Mutating a minibinder against a Flavobacterium LVIVD repeat protein

The starting design is an 89-residue minibinder that lays a four-stranded sheet across strands and loops of its target, an LVIVD repeat-containing protein from Flavobacterium. Nothing here was measured in a lab: the structures and the effects of mutations are all computed predictions.

Target sequence: MRYLKILLVTAPLWCLWSCFSFSYNDDDNNRLSSRFQAVVMERTAFENAVSIMPAMPVQKAGKIYVYGNYLFVNDVNKGFHIYNYSNPSSPQPLGFLAAPGSTDMAIRDNIFFINQATDLVTLAYNTDSNTITITKRNRNVFPAMRSPDEFDGQVTDSQVIVDWQPL

Starting design: DDDDDYEITVVELKLSTPDDDNPDNNLYIAQVKAEDEDGDVYRVLAMVRGNELLHSLPLDGDEADFPFDVEAHRDEIIDAVYAEVEREQ

The predicted pose of the binder on its target:
Amino acid sequence: MRYLKILLVTAPLWCLWSCFSFSYNDDDNNRLSSRFQAVVMERTAFENAVSIMPAMPVQKAGKIYVYGNYLFVNDVNKGFHIYNYSNPSSPQPLGFLAAPGSTDMAIRDNIFFINQATDLVTLAYNTDSNTITITKRNRNVFPAMRSPDEFDGQVTDSQVIVDWQPL
Amino acid sequence: DDDDDYEITVVELKLSTPDDDNPDNNLYIAQVKAEDEDGDVYRVLAMVRGNELLHSLPLDGDEADFPFDVEAHRDEIIDAVYAEVEREQ
Repeated sequence: MRYLKILLVTAPLWCLWSCFSFSYNDDDNNRLSSRFQAVVMERTAFENAVSIMPAMPVQKAGKIYVYGNYLFVNDVNKGFHIYNYSNPSSPQPLGFLAAPGSTDMAIRDNIFFINQATDLVTLAYNTDSNTITITKRNRNVFPAMRSPDEFDGQVTDSQVIVDWQPL
Repeated sequence: DDDDDYEITVVELKLSTPDDDNPDNNLYIAQVKAEDEDGDVYRVLAMVRGNELLHSLPLDGDEADFPFDVEAHRDEIIDAVYAEVEREQ
């Protein structure tokens, strides 16, 4: 009992020294709130936002995907830019797959899988008509998006965090 | 007044079109970051085959006033792509 109390006193001092070393590289532990604000959508609007839109400039580039004659470029938390890539010397914009909260894509046998915030969305892309069809949505299979400084957002069961913006 | 010196790095690299008979003719697509002396960053999508930069696309919004002169830095971009190819092997 006495030795355990003595160890507890010395342990906090030792932990503070180690925490100071790591805390110089991690300001998030010293904050009560995030430096970012969550962007929130109602679930109905969030799900209905997945669509093909006219081509537009890239704003915040994410990962790149090549599949057959198509190039996809993620626009982080916005969707995916689509290019005809049959001539790599002259990629031609085809459109933009809007998908709020999306960052990643996987493609197998012409079936497309995207993360859309908390959801896994399965879709088919019809290249002849430049259209998409959502074939499945697995809701709430991913954790809610945390802020870049690692804070949780507060949302109701009918809301989805799709982005975080600097305050 | 100057071609600013840039630190050119590859953020992401894909083997877009393999050429199994002639790997020197592989087509790579890369997201390239150019950072100037002021710390400003410009991103470009680059398509590279052999010693050629086949095409580039600005990845930072406004194409009309994109400050990074891709053609002035083509050899540096190509070198950065092949350095990344070697690193990922």

In the middle of the interface, binder I29, L45, M47 and L57 cover a hydrophobic patch made of target I64, L71, Y83, Y85 and P91. Around them, binder E12, Q31 and H55 hydrogen-bond to the target backbone. This design is the initial reference, meaning the best so far, from which each new design is made and against which it is judged.

The first design is L27→A/H55→F. Binder L27 rests on target P88, while H55 lies against target S89 and P91 and hydrogen-bonds to the S89 backbone. The calculation strongly disfavors the pair. No reliable complex emerges; the shortened leucine or the loss of histidine's hydrogen-bonding nitrogens could be responsible.

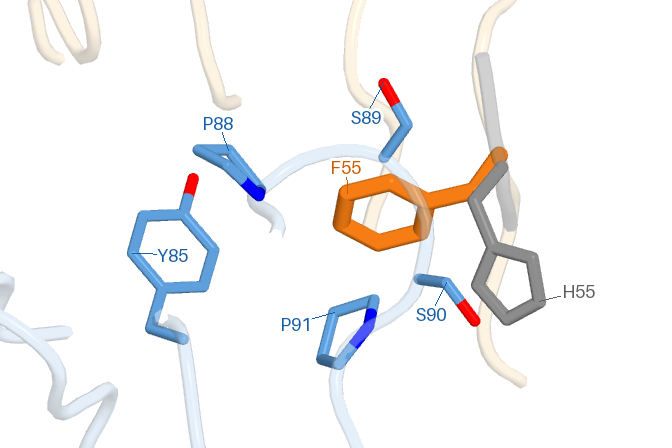
H55→F near target P88, S89 and P91, with the old side chain gray, the new one orange and target residues blue. These views use one predicted model apiece and draw its polar contacts as dashes; the text follows the consensus of the predictions, so the two can differ.

Next, L57→I changes a residue of the binder's fourth strand that touches target Y83. This design is favored and becomes the reference. Isoleucine keeps Y83 and also reaches target P91, suggesting that its different branching fits this hydrophobic surface better.

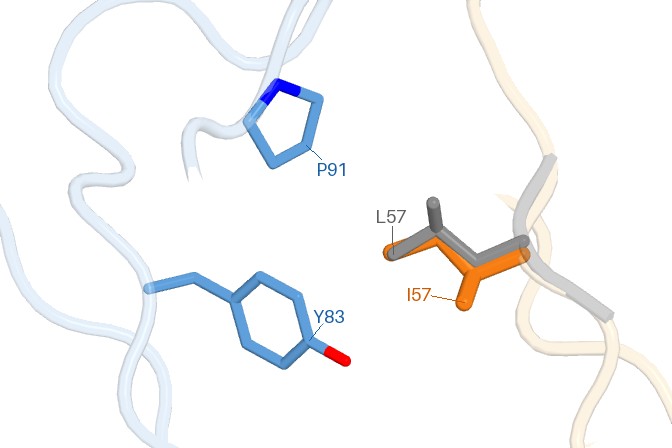
L57→I beside target Y83 and P91.

I29→V removes a methyl group from a second-strand residue that contacts target I64, L71 and Y85. The calculation favors it, and it is carried forward. Valine only grazes those residues and target V66, so the contacts do not explain the gain.

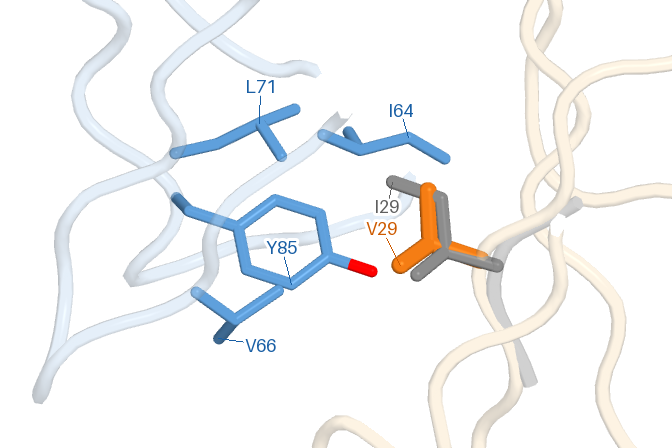
I29→V among target I64, V66, L71 and Y85.

L59→E puts a charge in a binder loop, where leucine sits against target V58 and A61. The result is strongly disfavored. Glutamate contacts target V58, Q59 and K60 and hydrogen-bonds to the A61 backbone, while binder D60 gains a backbone hydrogen bond with V58. These additions probably fail to repay the cost of drawing a carboxylate out of water into a place suited to leucine.

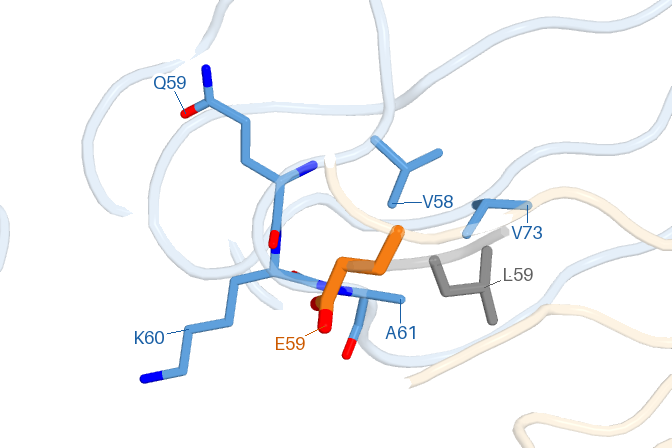
L59→E with target V58, Q59, K60 and A61.

P18→I/I57→F pairs a loop proline that has no steady target contact with the isoleucine lying on target Y83 and P91. Favored by the calculation, both mutations enter the reference. F57 meets target L71 and Y83, while I18 makes no lasting contact. Binder K14 and V29 now engage target V66 and M47 gains target P88, though binder L45 leaves target I64. The aromatic ring may settle the sheet differently on the patch, but removing proline could also contribute.

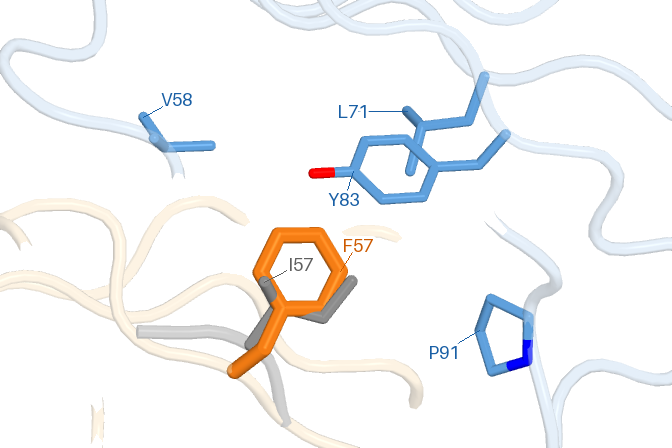
I57→F with target V58, L71, Y83 and P91.

K14→H/R43→K/L54→A alters three strands. Binder K14 lies across target I64 and V66, R43 hydrogen-bonds to the backbone of target A61, and L54 touches target P88. The calculation comes out heavily against this design and cannot place the binder with confidence. All three side chains become shorter and may fall short of their partners, though their effects cannot be separated.

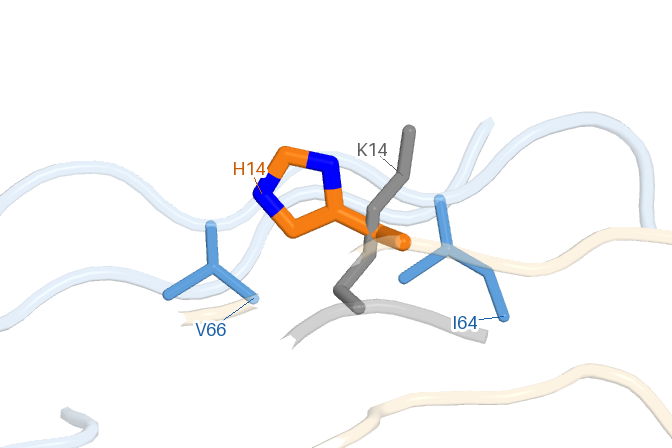
K14→H near target I64 and V66.

In E12→Q/N26→L/V41→E, only binder E12 starts with steady contacts, lying along target K63 and I64 and hydrogen-bonding to the I64 backbone. The combination is favored and replaces the reference. Q12 keeps the same contacts, L26 and E41 stay off the target, and binder I18 now meets target Y85 and S86. A neutral amide may be easier to bury against backbone than a carboxylate, but the other mutations could act indirectly.

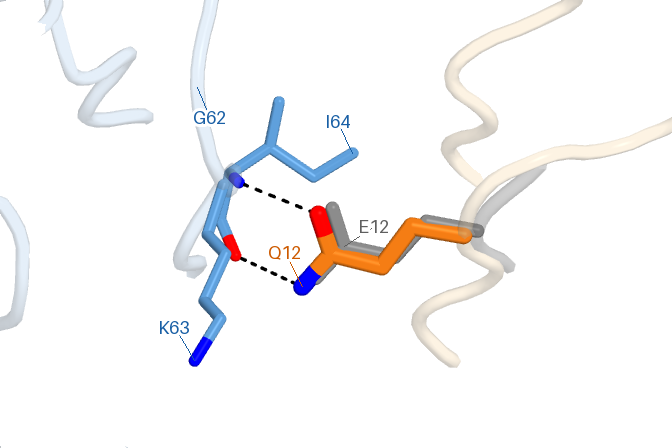
E12→Q alongside target G62, K63 and I64.

T17→Y/L45→A/D60→Y follows. Binder L45 contacts target L71, whereas T17 only brushes target G68 and Y85, and D60 skims target V58 and Q59. This design is strongly disfavored. Neither tyrosine finds a firm contact, and A45 hardly reaches target I64. Binder K14 loses target I64 and V66 and I18 loses target S86, although binder S16 gains V66 and L59 gains V73. A hollow left by the central leucine is one plausible cause.

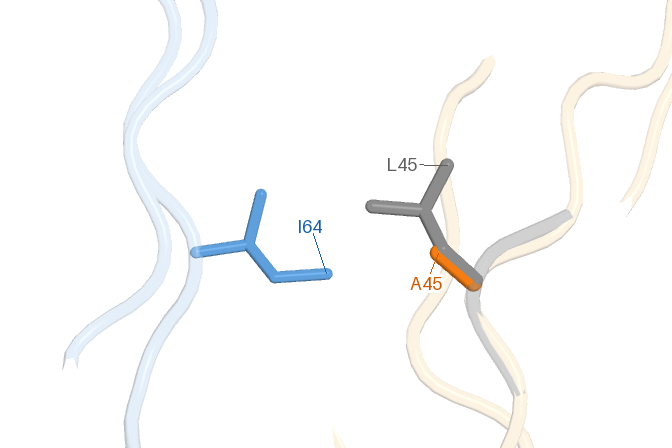
L45→A near target I64, with the old binder superimposed on the new pose.

I18→K/L54→K introduces two lysines, where binder I18 touches target Y85 and S86 and L54 touches target P88. The calculation disfavors it by a wide margin. K18 has no steady partner, and K54 shifts to target S89. Binder H55 gains target S90, but K14 and V29 lose target V66 and L27 loses target Y85. Charged tips probably serve less well than branched hydrocarbon against these tyrosine and proline rings.

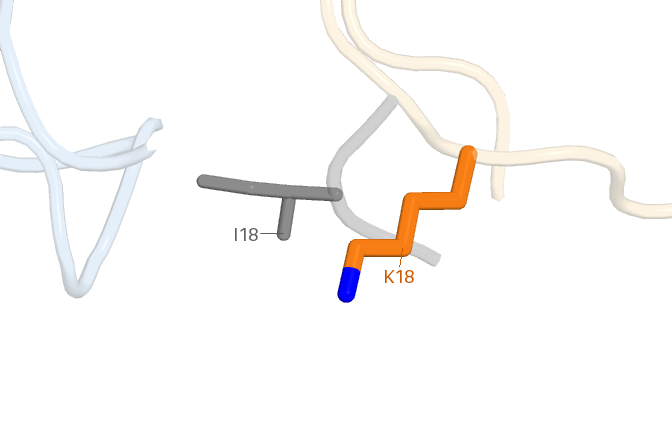
I18→K, with the old binder superimposed on the new pose and no target residue near enough to draw.

L45→W on its own enlarges the third-strand residue that contacts target L71. It is strongly disfavored, and no dependable pose is found. The indole is likely too bulky for the space between the binder's sheet and the target's strands.

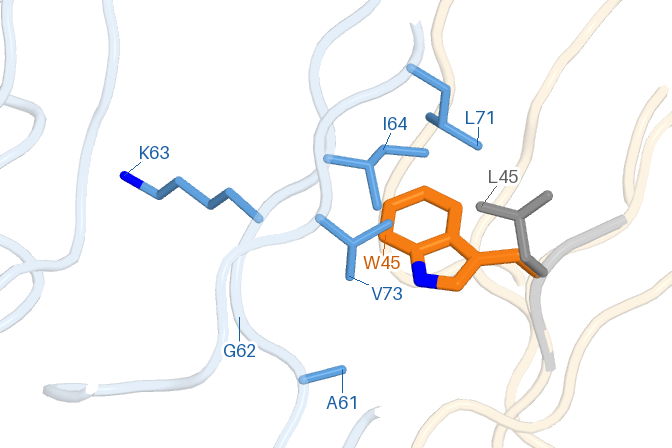
L45→W overlaid on the reference pose, near target G62, I64, L71 and V73.

S16→G/Q31→Y/R49→V replaces three polar residues. Binder S16 hydrogen-bonds to target Y85, Q31 to the backbone of target G62, and R49 lightly touches target P88. The calculation strongly disfavors the set. The binder adopts another pose, with V49 against target R108 and with G16 and Y31 grazing target K136 and V141, respectively. Losing the hydrogen bonds may remove what aligned the sheet.

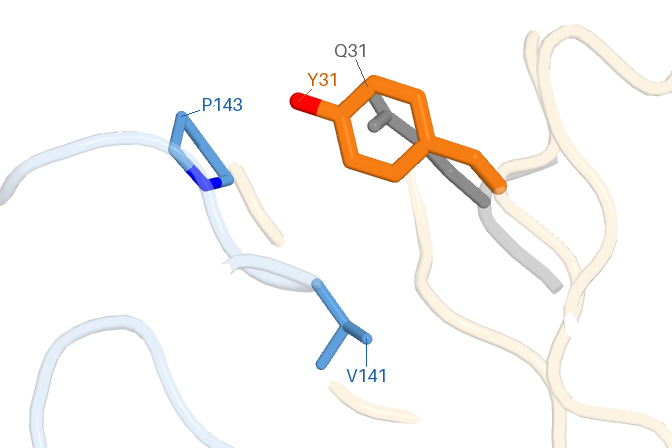
Q31→Y near target V141 and P143, with the old binder superimposed on the new pose.

Q12→F/L54→K changes the glutamine that lies along target K63 and bonds to the I64 backbone, together with the leucine on target P88. The design is heavily disfavored. In the altered pose, F12 sits on target S51, M53 and P54, and K54 has no stable contact. Phenylalanine cannot supply glutamine's hydrogen bond, but L54→K has now appeared in two disfavored designs and may share the blame.

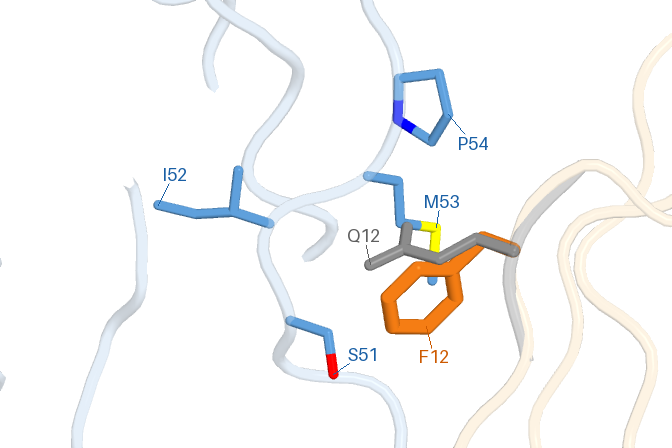
Q12→F near target S51, M53 and P54, with the old binder superimposed on the new pose.

K14→Y/F57→S adds one aromatic ring and removes another. Binder K14 spans target I64 and V66, and F57 leans on target Y83. The calculation goes strongly against the exchange, yielding no trustworthy complex. Serine probably leaves the hydrophobic patch uncovered, and tyrosine may fit poorly where a flexible lysine lay.

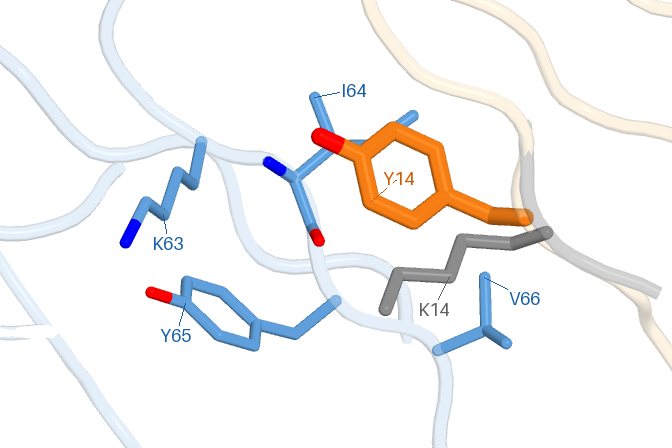
K14→Y overlaid on the reference pose, beside target K63, I64, Y65 and V66.

In Q31→H/L54→S/L59→M, binder Q31 starts out bonded to the target G62 backbone, L54 touches target P88, and L59 contacts target V58 and A61. This design is strongly disfavored. H31 loses the hydrogen bond and only brushes target G62 and I64, while S54 skims P88 and S89. M59 retains A61, including a backbone hydrogen bond, but loses V58. Several weakened contacts probably add up.

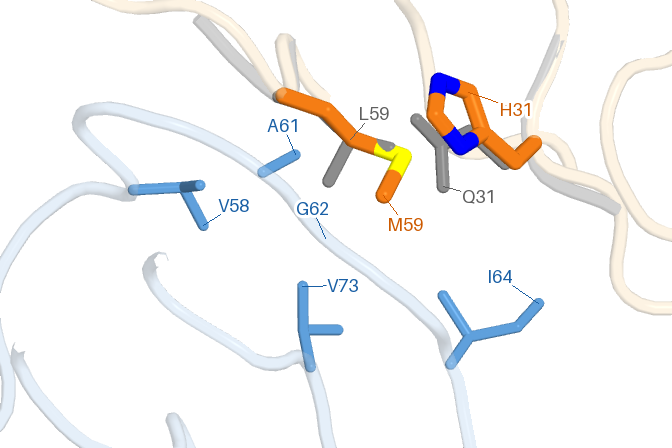
L59→M and Q31→H with target V58, A61, G62 and I64.

V29→I/R74→K restores isoleucine where valine contacts target V66 and Y85, and changes a helix residue with no steady target contact. The calculation is essentially indifferent, so the reference stays. I29 keeps Y85 alone, K74 remains off the target, and binder I18 trades target S86 for N69. Valine's earlier advantage may depend on its neighbors, or be offset here by the helix mutation.

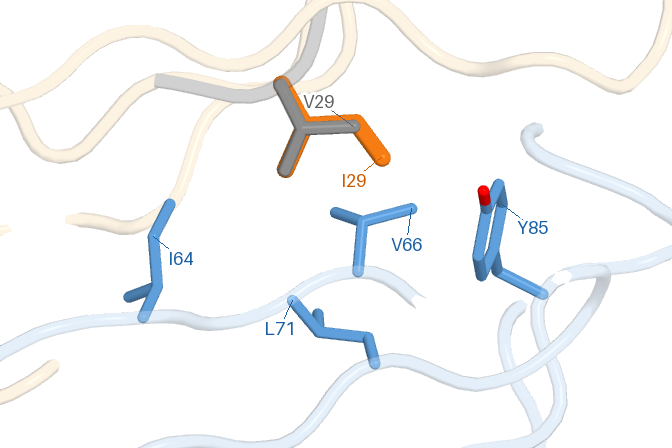
V29→I among target I64, V66, L71 and Y85.

Q31→D changes only the glutamine that hydrogen-bonds to the target G62 backbone. The calculation disfavors it sharply. The binder takes a different pose, in which D31 holds no steady contact. Aspartate is shorter, charged and lacks a side-chain donor, which suggests that this site needs the reach and chemistry of glutamine's amide.

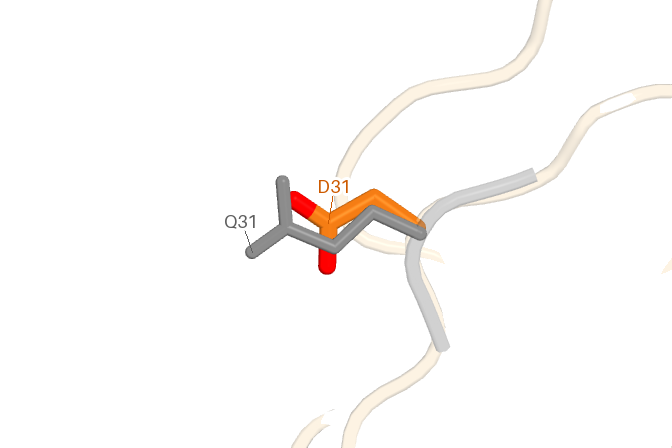
Q31→D, with the old binder superimposed on the new pose and no target residue near enough to draw.

A30→D alters a second-strand alanine that scarcely touches target I64. It is strongly disfavored, and the binder cannot be placed reliably. So slight a contact explains little. Because side chains alternate sides along a strand, and binder V29 and Q31 face the target, position 30 probably points into the binder's core, where a charge could disturb the fold.

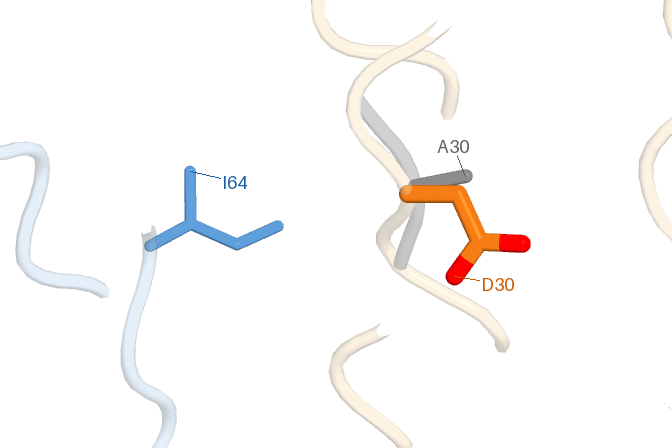
A30→D overlaid on the reference pose, near target I64.

The best design overall is the reference established by the seventh design. It carries E12→Q/P18→I/N26→L/I29→V/V41→E/L57→F, is strongly favored over the start, and has a confidently predicted interface.

Its sequence: DDDDDYEITVVQLKLSTIDDDNPDNLLYVAQVKAEDEDGDEYRVLAMVRGNELLHSFPLDGDEADFPFDVEAHRDEIIDAVYAEVEREQ

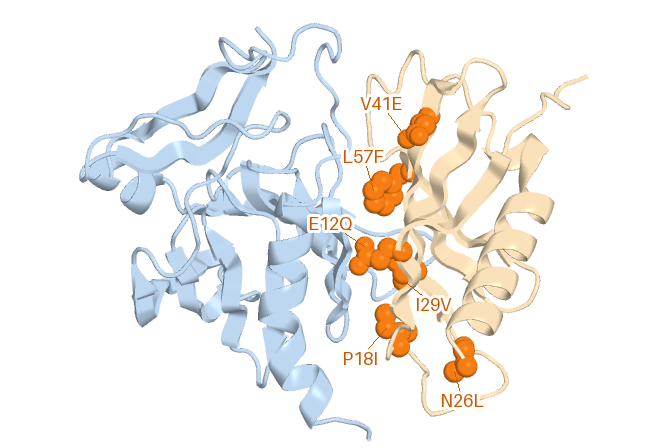
The whole final complex, with the target pale blue, the binder pale orange and side chains that differ from the start as orange spheres.

Against this target, the predictions favor a sheet with a closely fitted hydrophobic face. That means leucine at binder position 45 against target L71, valine or isoleucine at 29 by target Y85, and isoleucine or phenylalanine at 57 against target Y83. Binder M47, never varied, spans target Y85, P88 and P91. At the rim, the predictions favor leucine at 59 on target V58 and A61. They also keep binder I18, L27 and L54 along the target loop from Y85 to P88, and K14 across target I64 and V66, although these were changed only in combinations.

The favored designs surround this face with hydrogen bonds: binder Q12, Q31 and H55 to the backbone of target I64, G62 and S89, respectively, and binder S16 to target Y85. Of these, glutamine at 31 has the most direct support. The predictions argue against giving up those bonding groups, placing tryptophan at 45, putting an acidic residue at 30, 31 or 59, and, less certainly, shrinking the hydrophobic contacts to alanine or serine or replacing them with lysine.